An antibody Fv against the RNase III domain of Syntrophobacter fumaroxidans ribonuclease 3

The surface this antibody covers on the RNase III domain is a hydrophobic patch on neighboring helices, bordered by charged side chains and a loop carrying an aspartate and a tyrosine. All structures and outcomes here are computed predictions, untested by experiment.

Target sequence: LEALQNLLGYRFGDEGLLHRALVHRSYLHENPHLDEKDNETLEFLGDAVLGLAISHFLLEQFPDYNEGELSRLRSAIVNERELTRIAVELNLGEYLLLGKGEEMTGGRRKASLLADSLEALLASIYLDGG

Starting antibody: VH: QVQLQESGPGLVKPSETLSLTCTVSGFTSGLYVLHWVRQAPGKGLEWLGVIIAGGATLYNTPFTSRLTISVDTSKNQFSLKLSSVTAADTAVYYCARQVKSHFAHWGQGTLVTVSS VL: EIVLTQSPDFQSVTPKEKVTITCRASQSVSKSLHWYQQKPDQSPKLLIKHASQSASGIPSRFSGSGSGTDFTLTINSLEAEDAATYYCQQLNKDPSTFGQGTKLEIK

Co-folded model of the target and the binder:
Amino acid sequence: LEALQNLLGYRFGDEGLLHRALVHRSYLHENPHLDEKDNETLEFLGDAVLGLAISHFLLEQFPDYNEGELSRLRSAIVNERELTRIAVELNLGEYLLLGKGEEMTGGRRKASLLADSLEALLASIYLDGG
Amino acid sequence: QVQLQESGPGLVKPSETLSLTCTVSGFTSGLYVLHWVRQAPGKGLEWLGVIIAGGATLYNTPFTSRLTISVDTSKNQFSLKLSSVTAADTAVYYCARQVKSHFAHWGQGTLVTVSS
Amino acid sequence: EIVLTQSPDFQSVTPKEKVTITCRASQSVSKSLHWYQQKPDQSPKLLIKHASQSASGIPSRFSGSGSGTDFTLTINSLEAEDAATYYCQQLNKDPSTFGQGTKLEIK
Repeated sequence: LEALQNLLGYRFGDEGLLHRALVHRSYLHENPHLDEKDNETLEFLGDAVLGLAISHFLLEQFPDYNEGELSRLRSAIVNERELTRIAVELNLGEYLLLGKGEEMTGGRRKASLLADSLEALLASIYLDGG
Repeated sequence: QVQLQESGPGLVKPSETLSLTCTVSGFTSGLYVLHWVRQAPGKGLEWLGVIIAGGATLYNTPFTSRLTISVDTSKNQFSLKLSSVTAADTAVYYCARQVKSHFAHWGQGTLVTVSS
Repeated sequence: EIVLTQSPDFQSVTPKEKVTITCRASQSVSKSLHWYQQKPDQSPKLLIKHASQSASGIPSRFSGSGSGTDFTLTINSLEAEDAATYYCQQLNKDPSTFGQGTKLEIK
């Protein structure tokens, strides 16, 4: 996880948040004795954090665009394709904790898992302080 | 100390695709809103389009069928491709970074000549 | 599309004179109008943002005013180095547009 923090340019005060952002539900399904949480509720929060951040950014850049125009821009910025592209650039797939079934079906490269994990990571950074 | 640098071939043949790169260097905070603007010799500035936060693009109406703006965030490089060029596309091409609602940073420009 | 019309297109001026350049928008752009200076063989440089706010490092002799559709760039006590082409720009509505330019030359 040291290398990932270096890539992000962010150091976690609570590395448990970073770890949790990387835990896919398939990992816990195949390790039921672990008392851990997957990243799904972090993804839920991350979606809101990302939406707020992008909406605020767009409002600053285009203060006279109407709501429909801003919503179209936000949708074009916040989508699975773009989140996956960023996640790939961060090598996020290499840090995911996956169940063996998910790993064997190529889960580390699946667009949905990569995008969801990036959102979970954003939530963990938000909760950690920033 | 954000700096922008345009690069690409200075000569492009008619009907081919003009391809340019804008490299962003220096400290930046936050997301990019990067515009392409051109200036034909002796003429004024013409806005071409914008890429917003690496994903959303808006193109000036005359260029919607020919223009593609994209980004490679791993290299901090923004690309312009203009297909099916003619002599009318001869111009100095600039990239410019928007901060809030104005173009705070401009590249030095690169001349592209369309000639056989 | 919002058309920006500058006046004059060209002006030959004497140093130390006050120079006024106007920009008229075909629709209201509120205060989202910006002024750029372009010297020969150089890229544009931001002078005035949001109609009246000076950009960093811009001499105090440059000022802007206006709102809505009518905007003015004023150069108080022109200096020789101010010989350039001046453009107004709006980013209020897509597509962004520029005025046609005003070229200032020194007599």

Numbering runs sequentially along each chain, not by an antibody scheme. At the start, the heavy chain covers target Phe57, Phe62, Leu73 and Ile77 and hydrogen-bonds to Gln61, Arg85 and Glu89, while the light chain meets target Asp64. Each mutant is compared with its parent, the best design so far.

Is it correct to say that changing heavy-chain glycine 30 to phenylalanine and light-chain asparagine 92 to tyrosine improves on the parent?

Result: Yes, the mutant is predicted to outperform it, and both substitutions carry forward. Glycine makes no steady contact, whereas Phe30 lies against target Ile54, Ile77 and Ile86. Tyr92 still touches target Asp64 but loses the asparagine's hydrogen bond, and light-chain Asp94 gains one to target Tyr65. Burying hydrophobic surface plausibly helps, though neither substitution is tested alone.

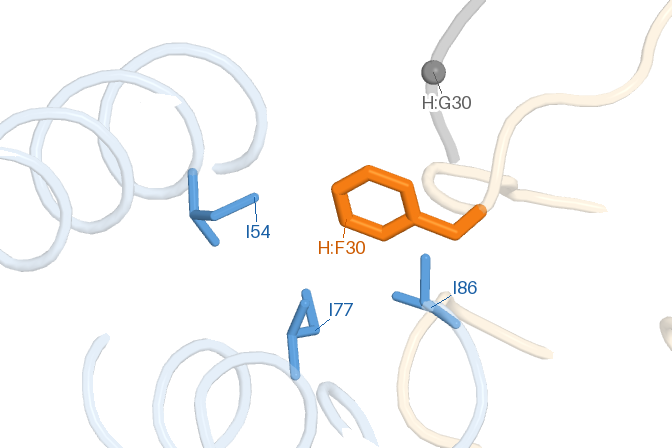
Heavy-chain glycine 30 to phenylalanine, with the old residue gray, the new one orange, and target Ile54, Ile77 and Ile86 blue. Dashes in these pictures mark polar contacts in a single prediction; only those that persist from model to model count as bonds in the text.

How does light-chain tyrosine 92 to histidine look for binding?

Result: Unremarkable, with predicted binding about unchanged, so tyrosine stays. Histidine keeps the contact with target Asp64 and adds a hydrogen bond to it, as does light-chain Ser32. Such bonds may do little more than replace bonds to water.

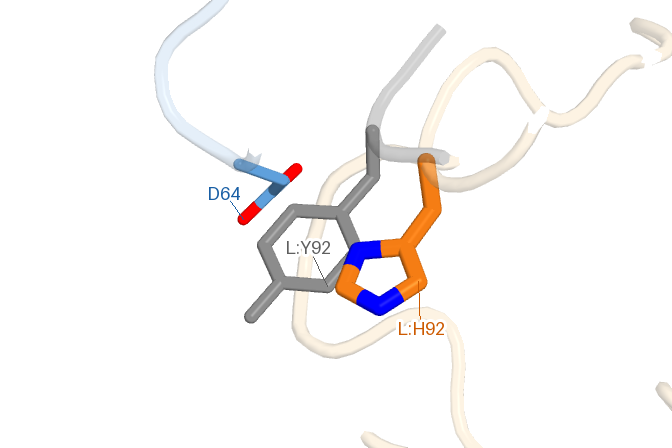
Light-chain tyrosine 92 to histidine, beside target Asp64.

Suppose we drop the mutant with heavy-chain glutamine 98 to tyrosine and light-chain aspartate 94 to methionine. Would we miss a better binder?

Result: No, drop it; predicted binding declines sharply. In the parent, Gln98 hydrogen-bonds to the backbone and side chain of target Gln61, and Asp94 to target Tyr65. The mutant cannot be placed reliably, so disruption of those bonds is only a plausible explanation.

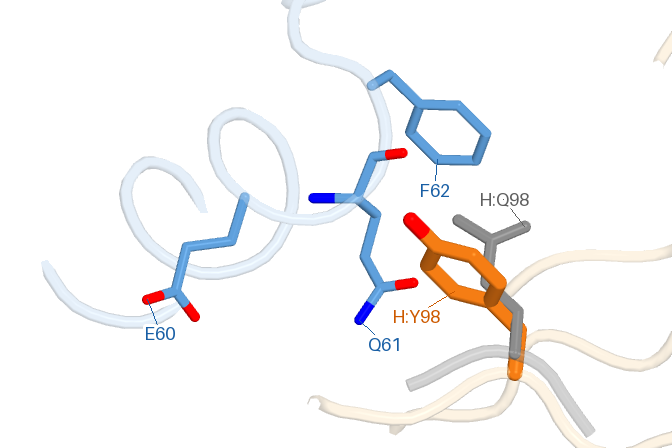
Heavy-chain glutamine 98 to tyrosine, laid onto the parent's pose near target Glu60, Gln61 and Phe62.

Is heavy-chain phenylalanine 30 to isoleucine, together with heavy-chain isoleucine 52 to valine, an improvement or a regression?

Result: A predicted regression, and the parent stands. Ile30 touches target Ile86 but no longer reaches Ile54 or Ile77, while Val52 keeps the contacts with target Phe62 and Leu73. The shorter reach at position 30 may matter, but the valine could also contribute.

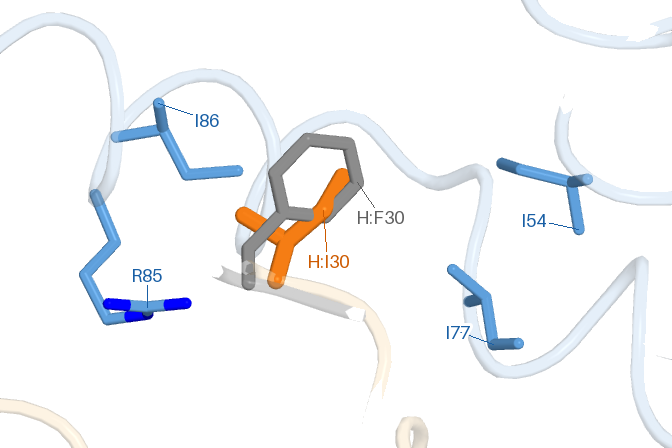
Heavy-chain phenylalanine 30 to isoleucine, with target Ile54, Ile77, Arg85 and Ile86.

After heavy-chain leucine 31 to methionine and heavy-chain glutamine 98 to leucine, does the antibody bind more or less avidly?

Result: Far less avidly, the prediction suggests, and neither is kept. No dependable bound arrangement emerges. The parent's Leu31 rests on target Ile54 and Phe57, where a more flexible methionine may fit differently, and a leucine at 98 cannot make glutamine's side-chain hydrogen bonds to target Gln61.

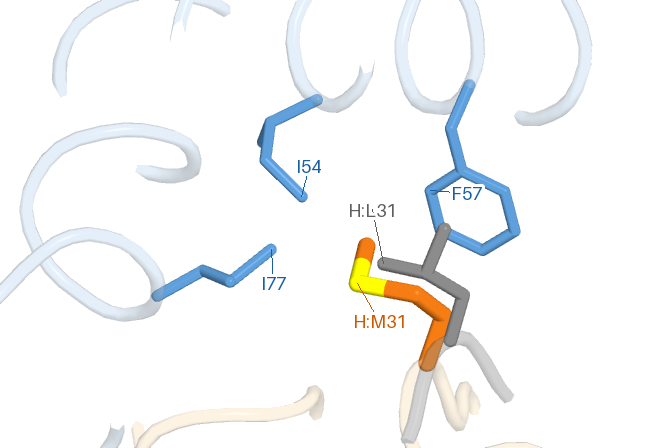
Heavy-chain leucine 31 to methionine, with target Ile54, Phe57 and Ile77.

Would heavy-chain serine 101 to glycine hurt the antibody's grip?

Result: No, it is expected to improve it, and glycine joins the parent. The serine, in the third heavy-chain binding loop, only grazes target Glu60, Gln61 and Pro63. Gly101 makes a backbone hydrogen bond to target Gln61, heavy-chain Gln98 adds another, and light-chain Ser32 bonds to target Asp64. Glycine's flexibility probably lets the loop settle around Gln61.

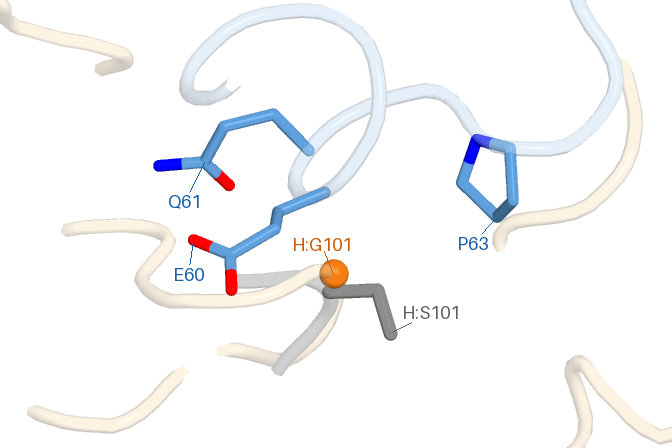
Heavy-chain serine 101 to glycine, with target Glu60, Gln61 and Pro63.

Can we say that heavy-chain alanine 56 to valine outperforms the parent?

Result: We can; it is predicted to bind better and becomes the parent. Alanine, in the second heavy-chain binding loop, scarcely reaches target Leu73, while valine sits against it. The added hydrophobic contact seems to outweigh the one lost between heavy-chain Val33 and target Phe57.

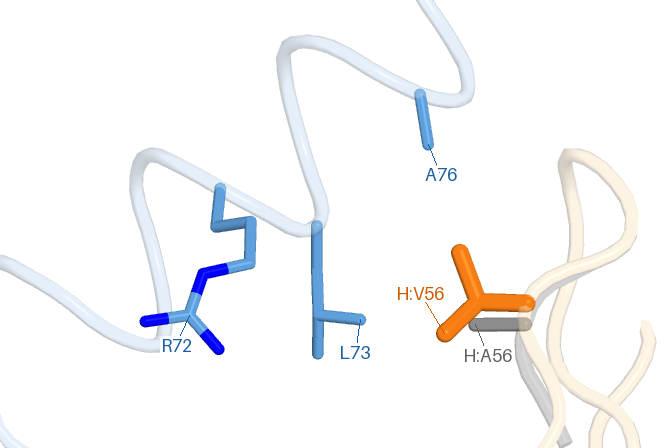
Heavy-chain alanine 56 to valine, with target Arg72, Leu73 and Ala76.

How do heavy-chain alanine 53 to serine and heavy-chain leucine 58 to phenylalanine look together?

Result: Modelled binding is much the same, so neither is kept. Ser53 touches target Ile77 as alanine does, and Phe58, like leucine, only brushes target Tyr65. Nearby hydrophobic contacts shift without apparent net benefit.

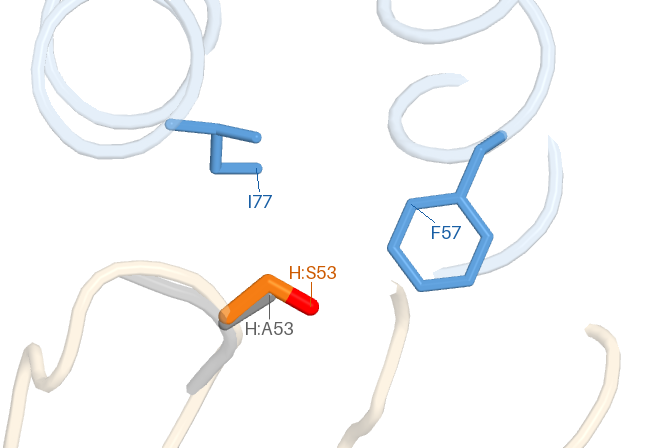
Heavy-chain alanine 53 to serine, with target Phe57 and Ile77.

Would we miss a better binder by setting aside heavy-chain leucine 31 to valine with heavy-chain glycine 54 to serine?

Result: No, set it aside; computed binding falls steeply. The parent's Leu31 now spans target Ile54, Phe57 and Ile77, and Gly54 skims target Ala76, Ile77 and Glu82. Valine may be too short and serine too bulky, but with no trustworthy model of this complex, the contacts cannot tell us.

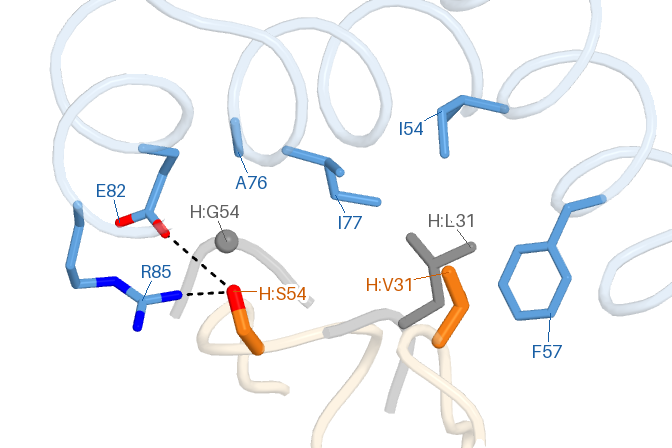
Heavy-chain leucine 31 to valine and glycine 54 to serine, with target Ile54, Phe57, Ala76, Ile77, Glu82 and Arg85.

Is heavy-chain leucine 31 to isoleucine, paired with light-chain serine 32 to glycine, a step forward or back?

Result: A large step back in predicted binding, so the parent stays. The mutant's position on the target is uncertain. Isoleucine branches closer to the backbone than leucine and may fit poorly against target Ile54, Phe57 and Ile77. The parent's Ser32 makes only marginal contact with target Asp64 here, but its loss may still count.

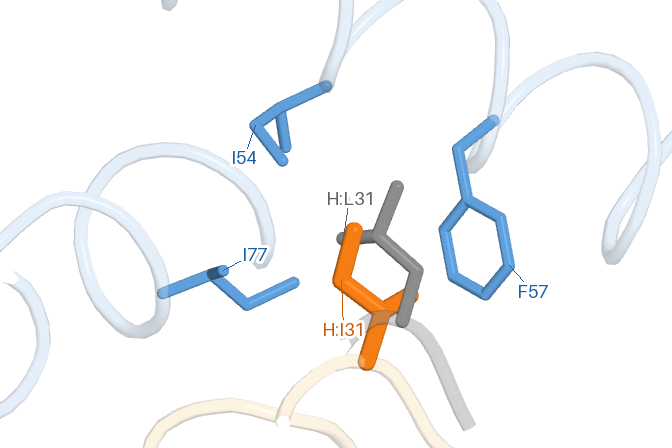
Heavy-chain leucine 31 to isoleucine, with target Ile54, Phe57 and Ile77.

With heavy-chain glycine 54 to serine alone, is binding more or less avid?

Result: Much less avid, by prediction, and glycine remains. Serine gains contact with target Glu82 and a backbone hydrogen bond to Arg85. However, heavy-chain Leu31 loses target Ile77, and heavy-chain Ile52 and Val56 both lose target Leu73. Even a small side chain here appears to shift the antibody off its hydrophobic footing, which could also explain the earlier pair containing this serine.

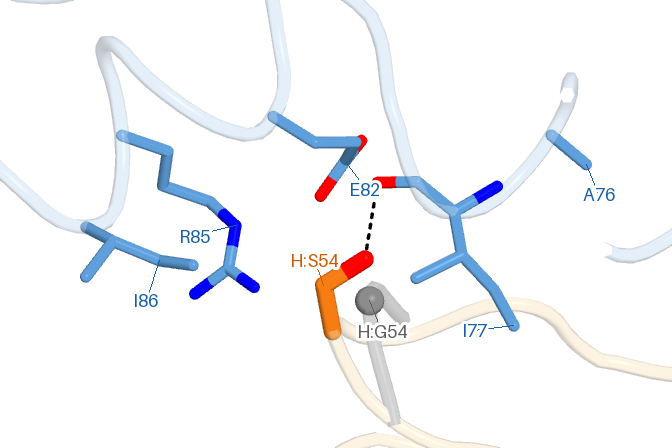
Heavy-chain glycine 54 to serine, with the parent laid onto the mutant's pose near target Ala76, Ile77, Glu82, Arg85 and Ile86.

Would light-chain tyrosine 92 to histidine plus light-chain aspartate 94 to glutamate loosen the grip?

Result: No, the pair is predicted to tighten it, and both carry forward. His92 adds a hydrogen bond to target Asp64. Glu94, one carbon longer than aspartate, keeps the bond to target Tyr65 and also lies against that residue. Histidine alone makes little difference in an earlier parent, which points to the glutamate or the combination.

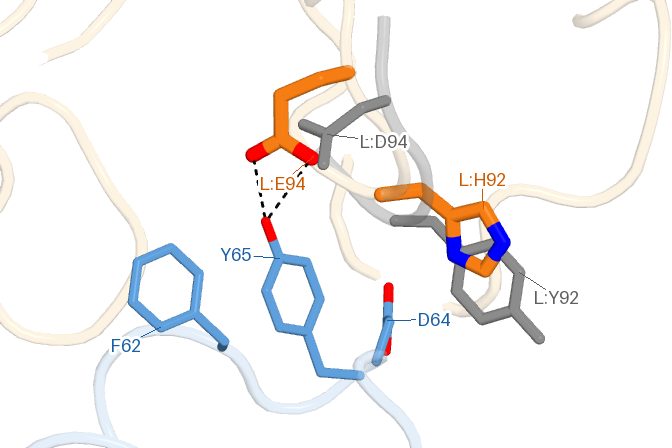
Light-chain tyrosine 92 to histidine and aspartate 94 to glutamate, with target Phe62, Asp64 and Tyr65.

Is it fair to say that heavy-chain leucine 31 to phenylalanine with light-chain histidine 92 to tyrosine beats the parent?

Result: No, it is predicted to underperform by a wide margin and is discarded. Phe31 keeps target Ile54 and Phe57 but trades target Ile77 for target Ala53, while heavy-chain Ile52 and Val56 lose target Leu73. Tyr92 gives up the hydrogen bond to target Asp64. Since tyrosine and histidine perform alike in an earlier parent, crowding by Phe31 is the likelier cause.

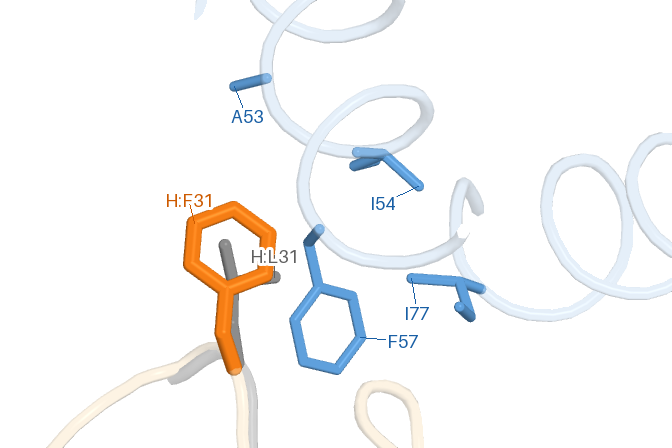
Heavy-chain leucine 31 to phenylalanine, with target Ala53, Ile54, Phe57 and Ile77.

What is the outlook for heavy-chain valine 33 to tyrosine?

Result: Poor; predicted binding deteriorates greatly, and valine stays. Val33 nestles against target Gln61 and Phe62. Tyrosine probably needs more room than this spot offers, although the mutant yields no reliable structure to confirm it.

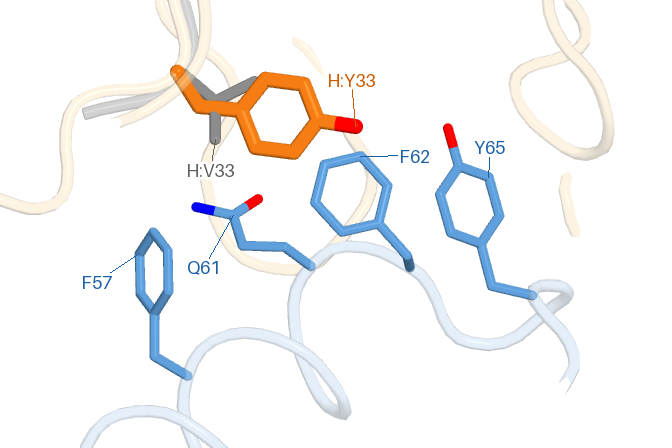
Heavy-chain valine 33 to tyrosine, laid onto the parent's pose near target Phe57, Gln61, Phe62 and Tyr65.

The best design overall differs from the start by heavy-chain Phe30, Val56 and Gly101 and light-chain His92 and Glu94. It is predicted to bind far better than the start, with moderate confidence in the modelled interface.

Final antibody: VH: QVQLQESGPGLVKPSETLSLTCTVSGFTSFLYVLHWVRQAPGKGLEWLGVIIAGGVTLYNTPFTSRLTISVDTSKNQFSLKLSSVTAADTAVYYCARQVKGHFAHWGQGTLVTVSS VL: EIVLTQSPDFQSVTPKEKVTITCRASQSVSKSLHWYQQKPDQSPKLLIKHASQSASGIPSRFSGSGSGTDFTLTINSLEAEDAATYYCQQLHKEPSTFGQGTKLEIK

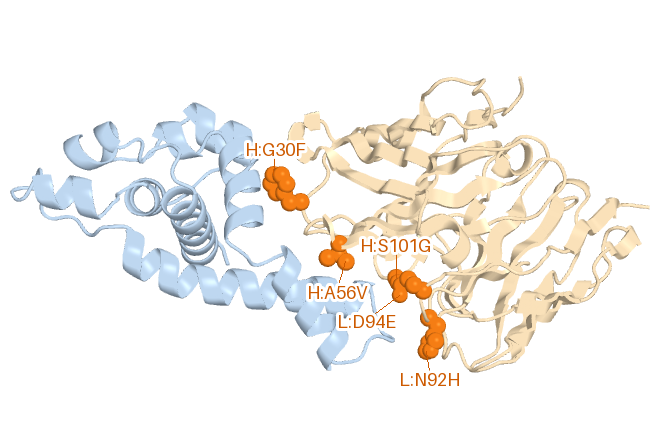
The final complex, with the target pale blue, the antibody pale orange and side chains that differ from the start as orange spheres.

So what does this target want from a binder? On its hydrophobic patch, the predictions favor closely fitted nonpolar heavy-chain residues: Phe30 on target Ile86, Leu31 across target Ile54, Phe57 and Ile77, a compact Val33 at target Phe62, and Ile52 and Val56 on target Leu73. Around target Gln61, they favor hydrogen bonds from heavy-chain Gln98 and the backbone of Lys100 and Gly101. At the target's loop, they favor polar light-chain partners, His92 for Asp64 together with Glu94 for Tyr65.

They argue against adding a side chain at heavy-chain Gly54 or a large ring at heavy-chain Val33. Every mutant replacing heavy-chain Leu31 or Gln98 also fares far worse, though each carries a second substitution. Above all, they caution against gaining a hydrogen bond at the expense of the hydrophobic fit.